Client: The target is an LpdD-like chaperone-like domain-containing protein from Bacillota, possibly one domain of it, with this sequence: MREEIVFTCGEGRLGIQVQAILTGDGVAVFLTGGEKPHVGGVAMSVPRHPRTASGQRPQTWVTPRSGHRDSDVATLVAEQLCRETGCCAAVIAGIHIDRASRQEIDALVQNSLEAARLLADRIKQIVEIEHA
The binder is a nanobody, and its starting sequence is: QVQLVESGGGLVQAGDSLRLSCAASGRTSGVYYMGWFRQAPGKERERVASINTLFGNTDYADSVKGRFTISRDNAKRTLYLQMNTLKPEDTAVYYCAALDSDYEDYWGQGTQVTVSS

Here is the predicted structure of the unmutated complex.
Amino acid sequence: MREEIVFTCGEGRLGIQVQAILTGDGVAVFLTGGEKPHVGGVAMSVPRHPRTASGQRPQTWVTPRSGHRDSDVATLVAEQLCRETGCCAAVIAGIHIDRASRQEIDALVQNSLEAARLLADRIKQIVEIEHA
Amino acid sequence: QVQLVESGGGLVQAGDSLRLSCAASGRTSGVYYMGWFRQAPGKERERVASINTLFGNTDYADSVKGRFTISRDNAKRTLYLQMNTLKPEDTAVYYCAALDSDYEDYWGQGTQVTVSS
């Protein structure tokens, strides 16, 4: 089974576009924004089991490209999706605005986190309908 | 806070079947993982089977694949473990476990399963 989810969070040059493919046990996400969409960083987060002998956190793999900011955003979004849904989440982020101010960078991060929240809610809605 | 209560354990002979139940109560809305673990005397607790409570996908330890089936009844908030073709090495205390979105672990009290040859 495959479901496609596409939306935008934020407006204008600060908008974050989400393109996601939902599978039976996970989600693959392409998160782009700003003026030059690209493949800037990749993160994959997998859920953990309850602790038995030693403490474990969700494992998140990160591969940077083009800069730390994209991989940081990919990490945050992947971890949030994994926490909220319990599924594997793979996120590619490519967000760029020429000469971004600090305020614009903060807005892009906040829009990316809001996008993650909205995507998690949409995944829950889709899965609940399919199981109804 | 989530409370888990196991039932269904007992003494059976090799080859028999047994079904374990785990009733979940409390704030279960944030729980995305439920599973069965077991601990034999002198051994560490090990995962037996798990289920994602949203997607329904399951995972099994190699030692139980094809013999055990995990399932859930959402309406009753109950997790099951159907154990077929039981072997003496399946003897253990079986625990129900849950994990919520804040990564808080919840464990039941355990139920003893003893398989004699």
């Amino acid at each position: 089974m495959r479901e496609e989810i596409v939306f935008t969070c934020g407006e204008g040059r600060l908008g974050i576009q989400v393109q996601a493919i939902l599978t039976g046990d996970g989600v693959a996400v392409f998160l782009t924004g700003g003026e030059k969409p690209h493949v800037g960083g990749v993160a994959m987060s997998v859920p953990r089991h309850p602790r038995t002998a030693s403490g474990q956190r969700p494992q998140t793999w990160v591969t940077p490209r083009s800069g730390h900011r994209d991989s940081d955003v990919a990490t945050l979004v992947a971890e949030q999706l994994c926490r909220e849904t319990g599924c594997c989440a793979a996120v590619i982020a490519g967000i760029h605005i020429d000469r971004a101010s600090r305020q614009e960078i903060d807005a892009l991060v906040q829009n990316s986190l809001e996008a993650a929240r909205l995507l998690a809610d949409r995944i829950k809605q889709i899965v609940e309908i399919e199981h109804a | 806070q989530v409370q888990l209560v196991e039932s269904g354990g007992g003494l059976v002979q090799a080859g028999d079947s047994l079904r374990l139940s785990c009733a979940a109560s409390g704030r279960t809305s944030g729980v995305y993982y439920m599973g069965w673990f077991r601990q034999a005397p002198g051994k560490e607790r090990e995962r037996v089977a798990s289920i994602n409570t949203l997607f329904g996908n399951t995972d099994y330890a190699d030692s139980v694949k094809g013999r055990f089936t995990i399932s859930r009844d959402n309406a009753k908030r109950t997790l099951y473990l159907q154990m077929n073709t039981l072997k003496p090495e399946d003897t253990a205390v079986y625990y129900c476990a849950a994990l919520d979105s804040d990564y808080e672990d919840y464990w039941g009290q355990g139920t003893q399963v003893t398989v004699s040859s």
Where does it sit?

Consultant: Numbering is sequential along each chain. The binder's CDR3 and framework face the target loop around His49, Pro50 and Arg51. Its CDR2 reaches a second patch: Leu22 to Asp25, Thr85 to Cys87, and the helix carrying Ile123, Lys124 and Val127. Everything said here about structure or binding comes from computation, not from measurement.

Client: Each mutant is compared with the baseline, the best design so far. Take N52Y in CDR2. What does Asn52 do beforehand?

Consultant: Its side chain hydrogen-bonds to the backbone of the target's Gly86. With tyrosine there, computed binding goes down, and the model settles on no pose, so new contacts can't be read. Losing that hydrogen bond without a replacement may be the reason. The baseline stays.

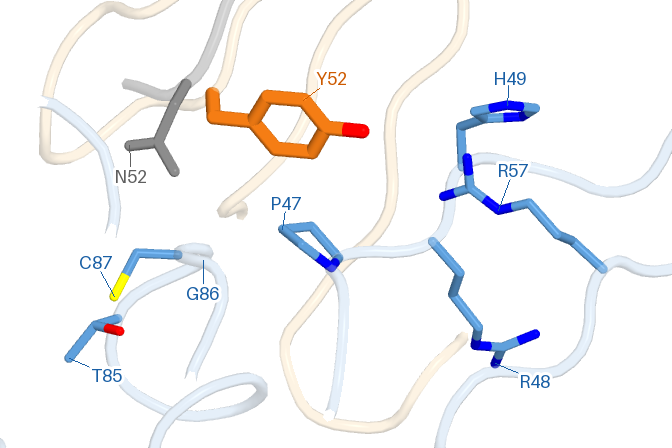
Old side chain gray, new one orange, target residues blue: N52Y near Pro47, His49, Thr85 and Gly86. Here and below, any dashes link polar atoms that lie close in one sampled model; only those that persist from model to model count as bonds in the text.

Client: Next is D100A in CDR3. Does Asp100 touch the target?

Consultant: Not steadily. Even so, the mutant is a poorer predicted binder, again without a reliable pose. The contacts don't explain this, and the baseline is unchanged.

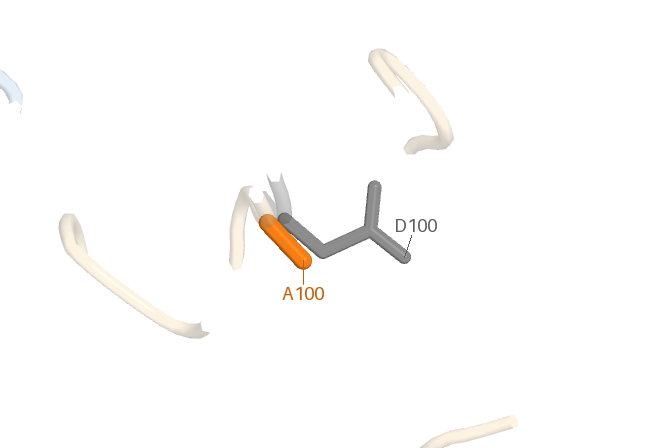
Close-up of D100A, with no target residue close enough to be drawn.

Client: Now three mutations together: Y32Q in CDR1, F55L in CDR2 and E104D in CDR3. What do the old residues contribute?

Consultant: Tyr32 rests against the target's Thr85. Phe55 covers much of the second patch, touching Leu22, Gly24, Asp25, Cys87, Ile123 and Val127. Glu104 has no steady contact. The trio comes out behind in the prediction, and its interface stays unresolved. Nothing here shows which mutation is responsible, so the baseline holds.

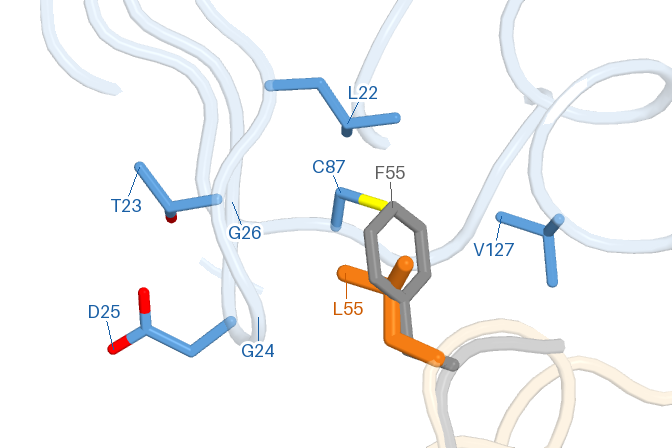
Close-up of F55L, with target residues including Leu22, Gly24, Asp25, Cys87 and Val127.

Client: Then Y32Q by itself, which takes away the ring against Thr85?

Consultant: Predicted affinity decreases here too, so this mutation is enough on its own to weaken the starting design in the model. No pose is dependable. Glutamine lacks the aromatic surface that tyrosine lays on Thr85, which may be what costs it. The baseline remains the starting design.

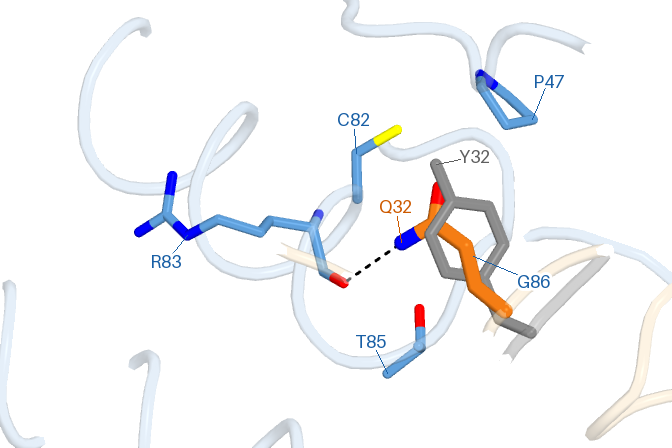
Close-up of Y32Q, with target residues Pro47, Cys82, Arg83, Thr85 and Gly86.

Client: Another triple: Y33W in CDR1, with L99R and D105L in CDR3. What is at stake?

Consultant: Tyr33 hydrogen-bonds to the target's His49 and packs against His49 and Pro50. Leu99 only grazes Arg48 and Pro50. Asp105 lies on Pro50, and its side chain hydrogen-bonds to the backbone of Arg51. The mutant is predicted to be harmful, with no trustworthy new contacts. Arginine at 99 would bring a positive charge towards the target's own Arg48, a plausible problem, but the three effects can't be separated. The baseline stands.

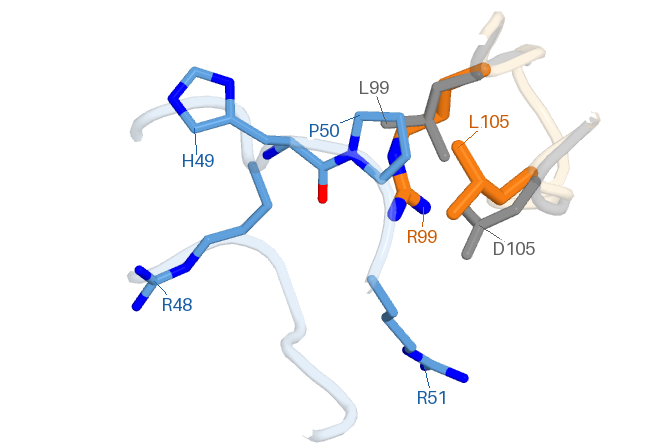
D105L and L99R laid onto the earlier design's pose, with target residues Arg48, His49, Pro50 and Arg51.

Client: What about L99K alone, at that same lightly touching leucine?

Consultant: Computed binding goes down sharply, and the complex has no settled pose. Since this is a single mutation, the loss belongs to position 99. Like charges are the likely issue: lysine is positive, and so is the nearby Arg48 of the target. The baseline is kept.

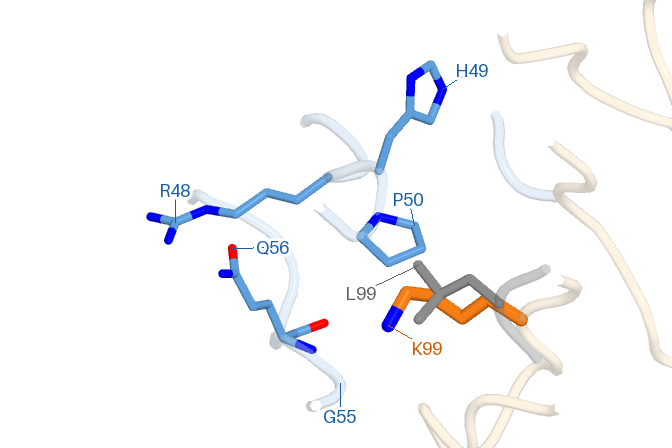
Close-up of L99K, with target residues Arg48, His49, Pro50, Gly55 and Gln56.

Client: Y32Q and N52Y have each been tried alone. What if they go in together, replacing the tyrosine on Thr85 and the asparagine bonded to Gly86?

Consultant: The pair comes out ahead in the prediction and becomes the new baseline. Gln32's side chain now hydrogen-bonds to the backbone of the target's Arg83 and packs on Gly86, while Tyr52 packs on Pro47. Leu99 also gains His49. In exchange, Arg47 loses its hydrogen bond to His49, and Phe55 lets go of Leu22 and Ile123. Each mutation is predicted to hurt alone, so the benefit lies in the combination. Perhaps Gln32's new hydrogen bond makes up for the one Asn52 gave.

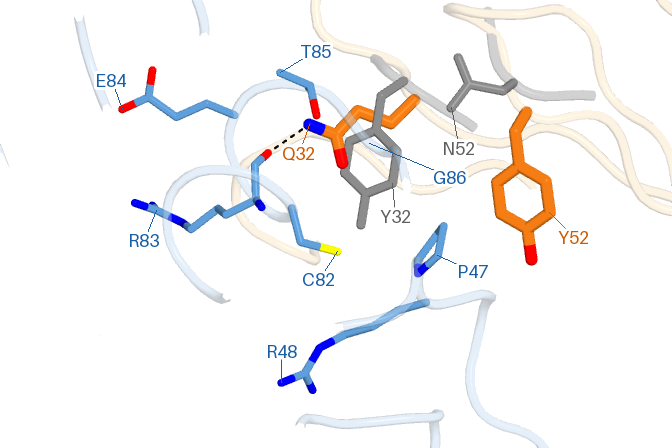
Close-up of Y32Q and N52Y, with target residues including Pro47, Arg83, Thr85 and Gly86.

Client: On that baseline, consider L54M in CDR2 with D105R in CDR3. What do they replace?

Consultant: Leu54 packs on the target's Thr85, Lys124 and Val127. Asp105 still touches Pro50 and hydrogen-bonds to the backbone of Arg51. This mutant is a far poorer predicted binder, and its contacts can't be read. D105R swaps a negative charge for a positive one beside target arginines, a likely liability, though L54M isn't cleared. The baseline doesn't move.

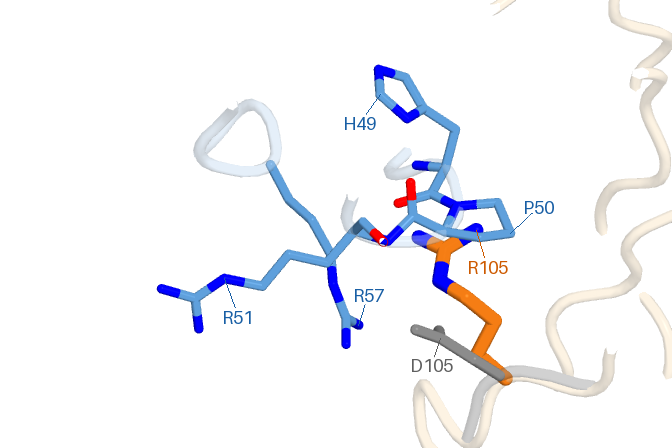
D105R laid onto the earlier design's pose, with target residues His49, Pro50, Arg51 and Arg57.

Client: Suppose position 32 goes back, Q32Y, alongside F55W?

Consultant: That gives up Gln32's hydrogen bond to Arg83 and its packing on Gly86. It also replaces Phe55, which now touches the target's Gly24, Asp25, Cys87 and Val127. Predicted affinity decreases strongly, with no firm pose. Q32Y recreates the pairing of Tyr32 with Tyr52 seen in the first mutant, which also did poorly, but the larger tryptophan may share the blame. The baseline keeps Gln32 and Phe55.

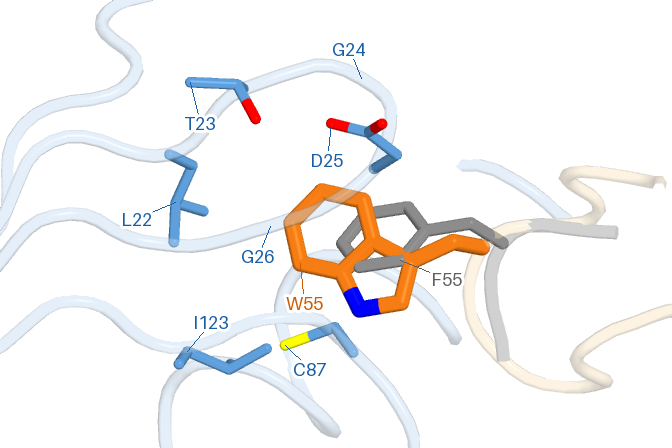
Close-up of F55W, with target residues including Leu22, Gly24, Asp25, Cys87 and Ile123.

Client: And E104D alone, where glutamate has no steady contact?

Consultant: It is predicted to be harmless: computed binding stays about level. Aspartate makes no steady contact either, and it keeps the negative charge, which fits so small an effect. With no gain, it isn't carried forward.

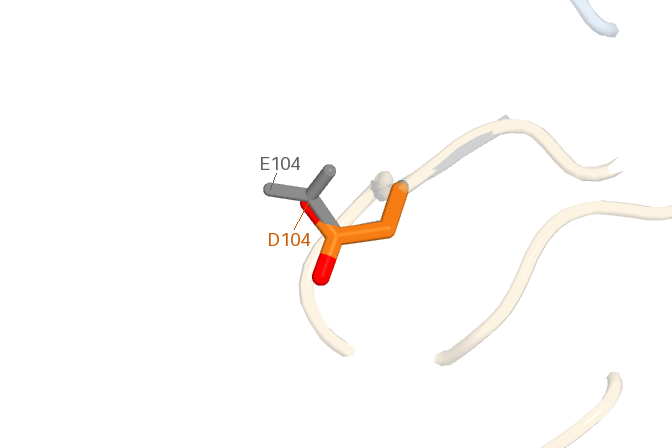
Close-up of E104D, with no target residue close enough to be drawn.

Client: D102S is also in CDR3. Does Asp102 matter to the target?

Consultant: It comes only marginally near Arg83. The mutant is predicted to bind about as well as the baseline. Ser102 has no steady contact, while Phe55 picks up Gly26. Asp102's contact is so slight that its charge probably adds little here. The baseline stays as it is.

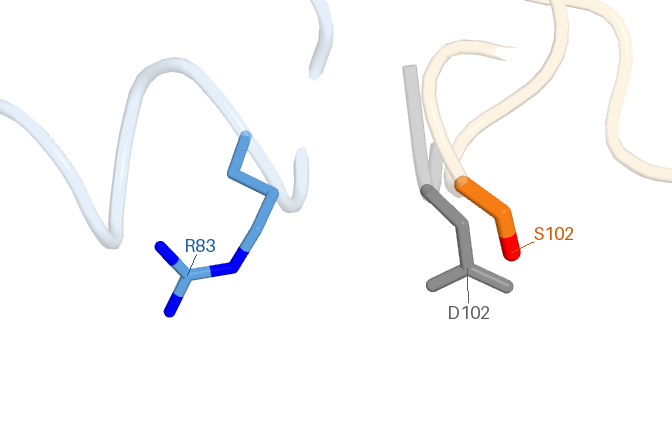
Close-up of D102S, with target residue Arg83.

Client: Now F55L, this time alone. Phe55 is touching Gly24, Asp25, Cys87 and Val127. What does leucine do?

Consultant: Computed binding goes up, and F55L joins the baseline. Leu55 touches the target's Met1, Leu22, Gly24, Asp25 and Cys87, giving up Val127; elsewhere, Leu99 loses His49. Leucine is smaller than phenylalanine but still greasy, which may let it sit better in this patch.

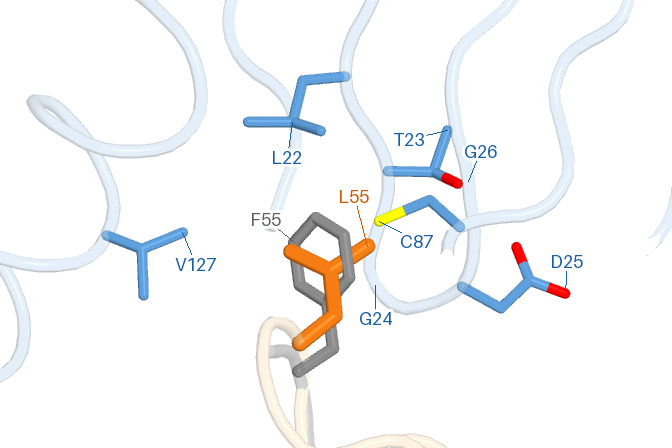
Close-up of F55L, with target residues including Leu22, Gly24, Asp25, Cys87 and Val127.

Client: Y103I changes a CDR3 tyrosine. What is it holding?

Consultant: Tyr103 packs on two target arginines, Arg48 and Arg83. With isoleucine, the mutant is far behind in the prediction, and no pose can be relied on. Isoleucine has neither an aromatic ring nor a polar group to offer those charged side chains, a reasonable explanation. Tyr103 stays in the baseline.

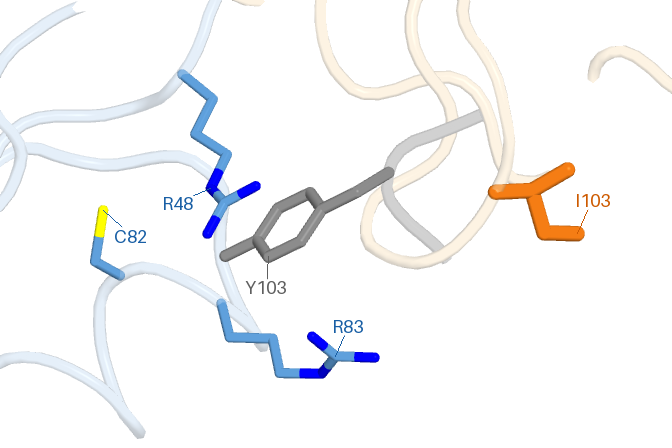
Y103I laid onto the earlier design's pose, with target residues Arg48, Cys82 and Arg83.

Client: Three at once again: Y52G, L55W and E104N?

Consultant: Tyr52 packs on the target's Pro47, and Leu55 covers Met1, Leu22, Gly24, Asp25 and Cys87. Glu104 has no steady contact. Together the mutations are predicted to be very harmful, and the model finds no stable arrangement. Glycine has no side chain to cover Pro47, one likely loss among several possible ones. The baseline is retained.

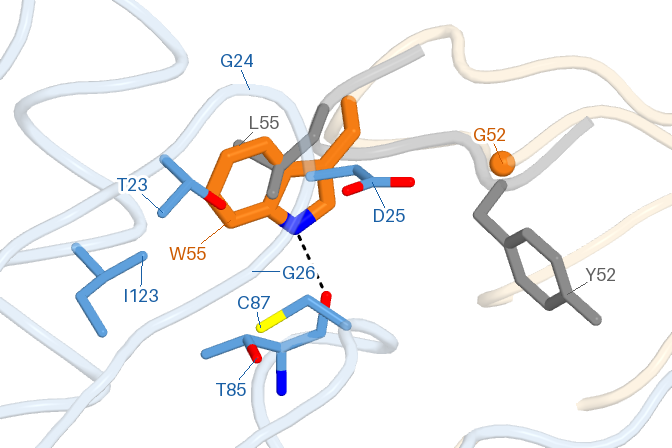
Close-up of L55W and Y52G, with target residues including Gly24, Asp25, Thr85, Cys87 and Ile123.

Client: And Y52M with L99W and Y103F?

Consultant: Here Tyr52 sits on Pro47, Leu99 packs on Arg48 and Pro50, and Tyr103 lies on Arg48 and Arg83. Computed binding drops a long way, leaving no usable contacts. Tryptophan's extra bulk at 99 is one suspect, but nothing isolates it from the other two. The baseline carries on unchanged.

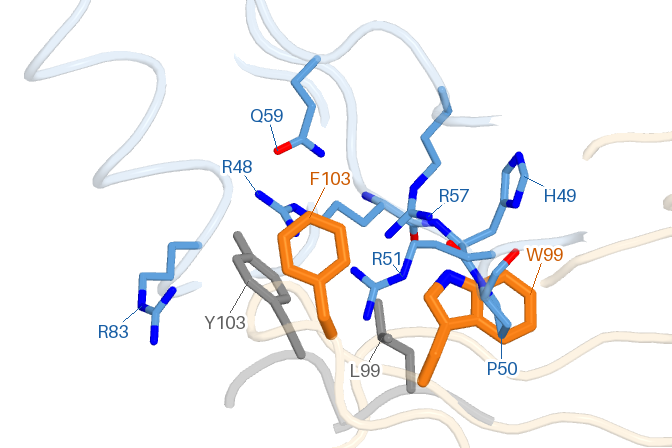
Y103F and L99W laid onto the earlier design's pose, with target residues including Arg48, Pro50, Arg57 and Arg83.

Client: What if Leu99, which touches Arg48 and Pro50, is trimmed instead: L99A?

Consultant: This is a better predicted binder and the new baseline. Ala99 keeps Pro50 and drops the contact with Arg48. A small, uncharged side chain probably suits this tight, positively charged spot.

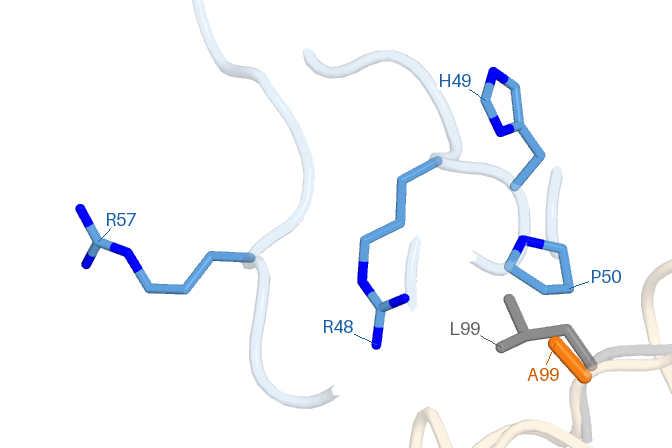
Close-up of L99A, with target residues Arg48, His49, Pro50 and Arg57.

Client: Y33W with A97L enlarges two residues facing Pro50. What are they doing there?

Consultant: Tyr33 packs on the target's His49 and Pro50, and Ala97 on Pro50. Enlarging both is predicted to be badly harmful, and the pose is lost. Crowding against Pro50 is a fair guess, though the two can't be told apart. The baseline keeps Tyr33 and Ala97.

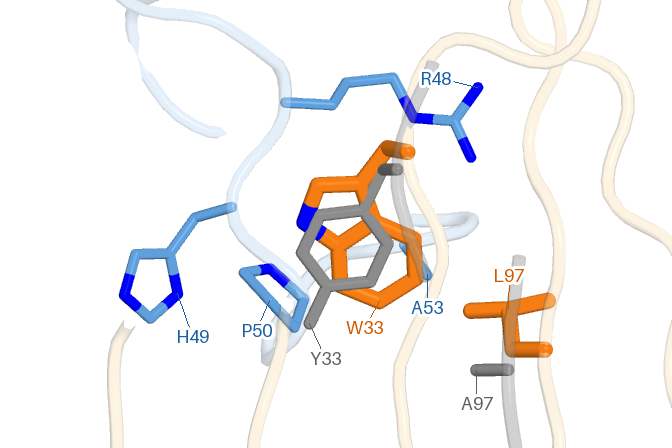
Close-up of Y33W and A97L, with target residues Arg48, His49, Pro50 and Ala53.

Client: Next, S50G in CDR2 with D100A and Y103Q in CDR3?

Consultant: Ser50 and Asp100 have no steady contact. Tyr103 packs on the target's Arg48, Pro58 and Arg83, and its backbone hydrogen-bonds to Arg48. The triple mutant comes out ahead in the prediction and becomes the baseline. The backbones of Ala100 and Gln103 both hydrogen-bond to Arg48, and Arg47 and Tyr52 each gain a hydrogen bond to His49. The costs are Phe37's contact with His49, Asp102's salt bridge to Arg83, and Arg47 lying close to the like-charged Arg57. The added hydrogen bonds may outweigh these, but no single mutation can take the credit.

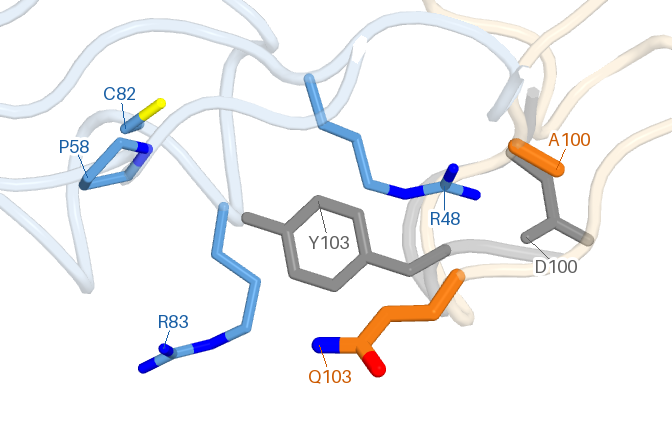
Close-up of Y103Q and D100A, with target residues Arg48, Pro58, Cys82 and Arg83.

Client: So which design is best overall?

Consultant: That last triple mutant, which is predicted to bind far better than the starting design. Its sequence is: QVQLVESGGGLVQAGDSLRLSCAASGRTSGVQYMGWFRQAPGKERERVAGIYTLLGNTDYADSVKGRFTISRDNAKRTLYLQMNTLKPEDTAVYYCAAAASDQEDYWGQGTQVTVSS

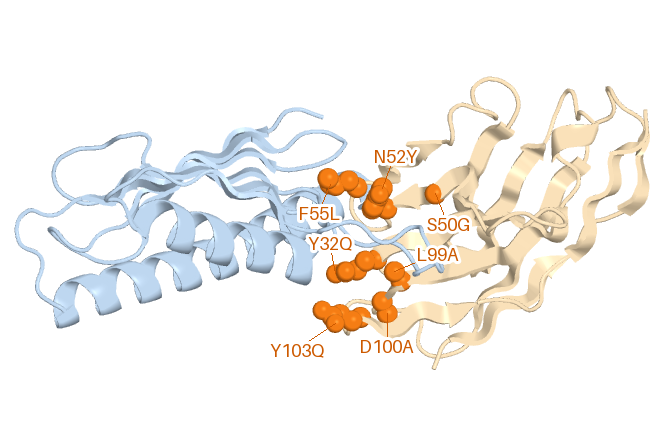
The whole final complex, target pale blue and binder pale orange, with side chains that differ from the start as orange spheres.

Client: What does this target want from a binder?

Consultant: The predictions favor two anchors. On the His49 to Arg51 loop, they favor Tyr33, small alanines at 97 and 99, and Asp105, which in the final model also forms a salt bridge with Arg48. On the second patch, they favor leucines at 54 and 55, medium-sized and greasy.

Positions 32 and 52 are best chosen as a pair: Gln32 with Tyr52 does well, while either change alone weakens the starting design in the model.

Client: And what is best avoided?

Consultant: Positive charge near Arg48 and Arg51. Lysine at 99 is clearly poor in the prediction; arginine at 99 or 105 appears only in poor combinations. Tryptophan at 33, 55 or 99 also appears only in poor combinations, so the case against it is suggestive rather than proven.

At 103, isoleucine is predicted to be harmful, while glutamine works within the final triple. Position 100 depends on context: alanine is predicted to hurt the starting design, yet belongs to the best one. Asp102 and Glu104 tolerate the mild single changes tried, so they look like poor places to seek large gains.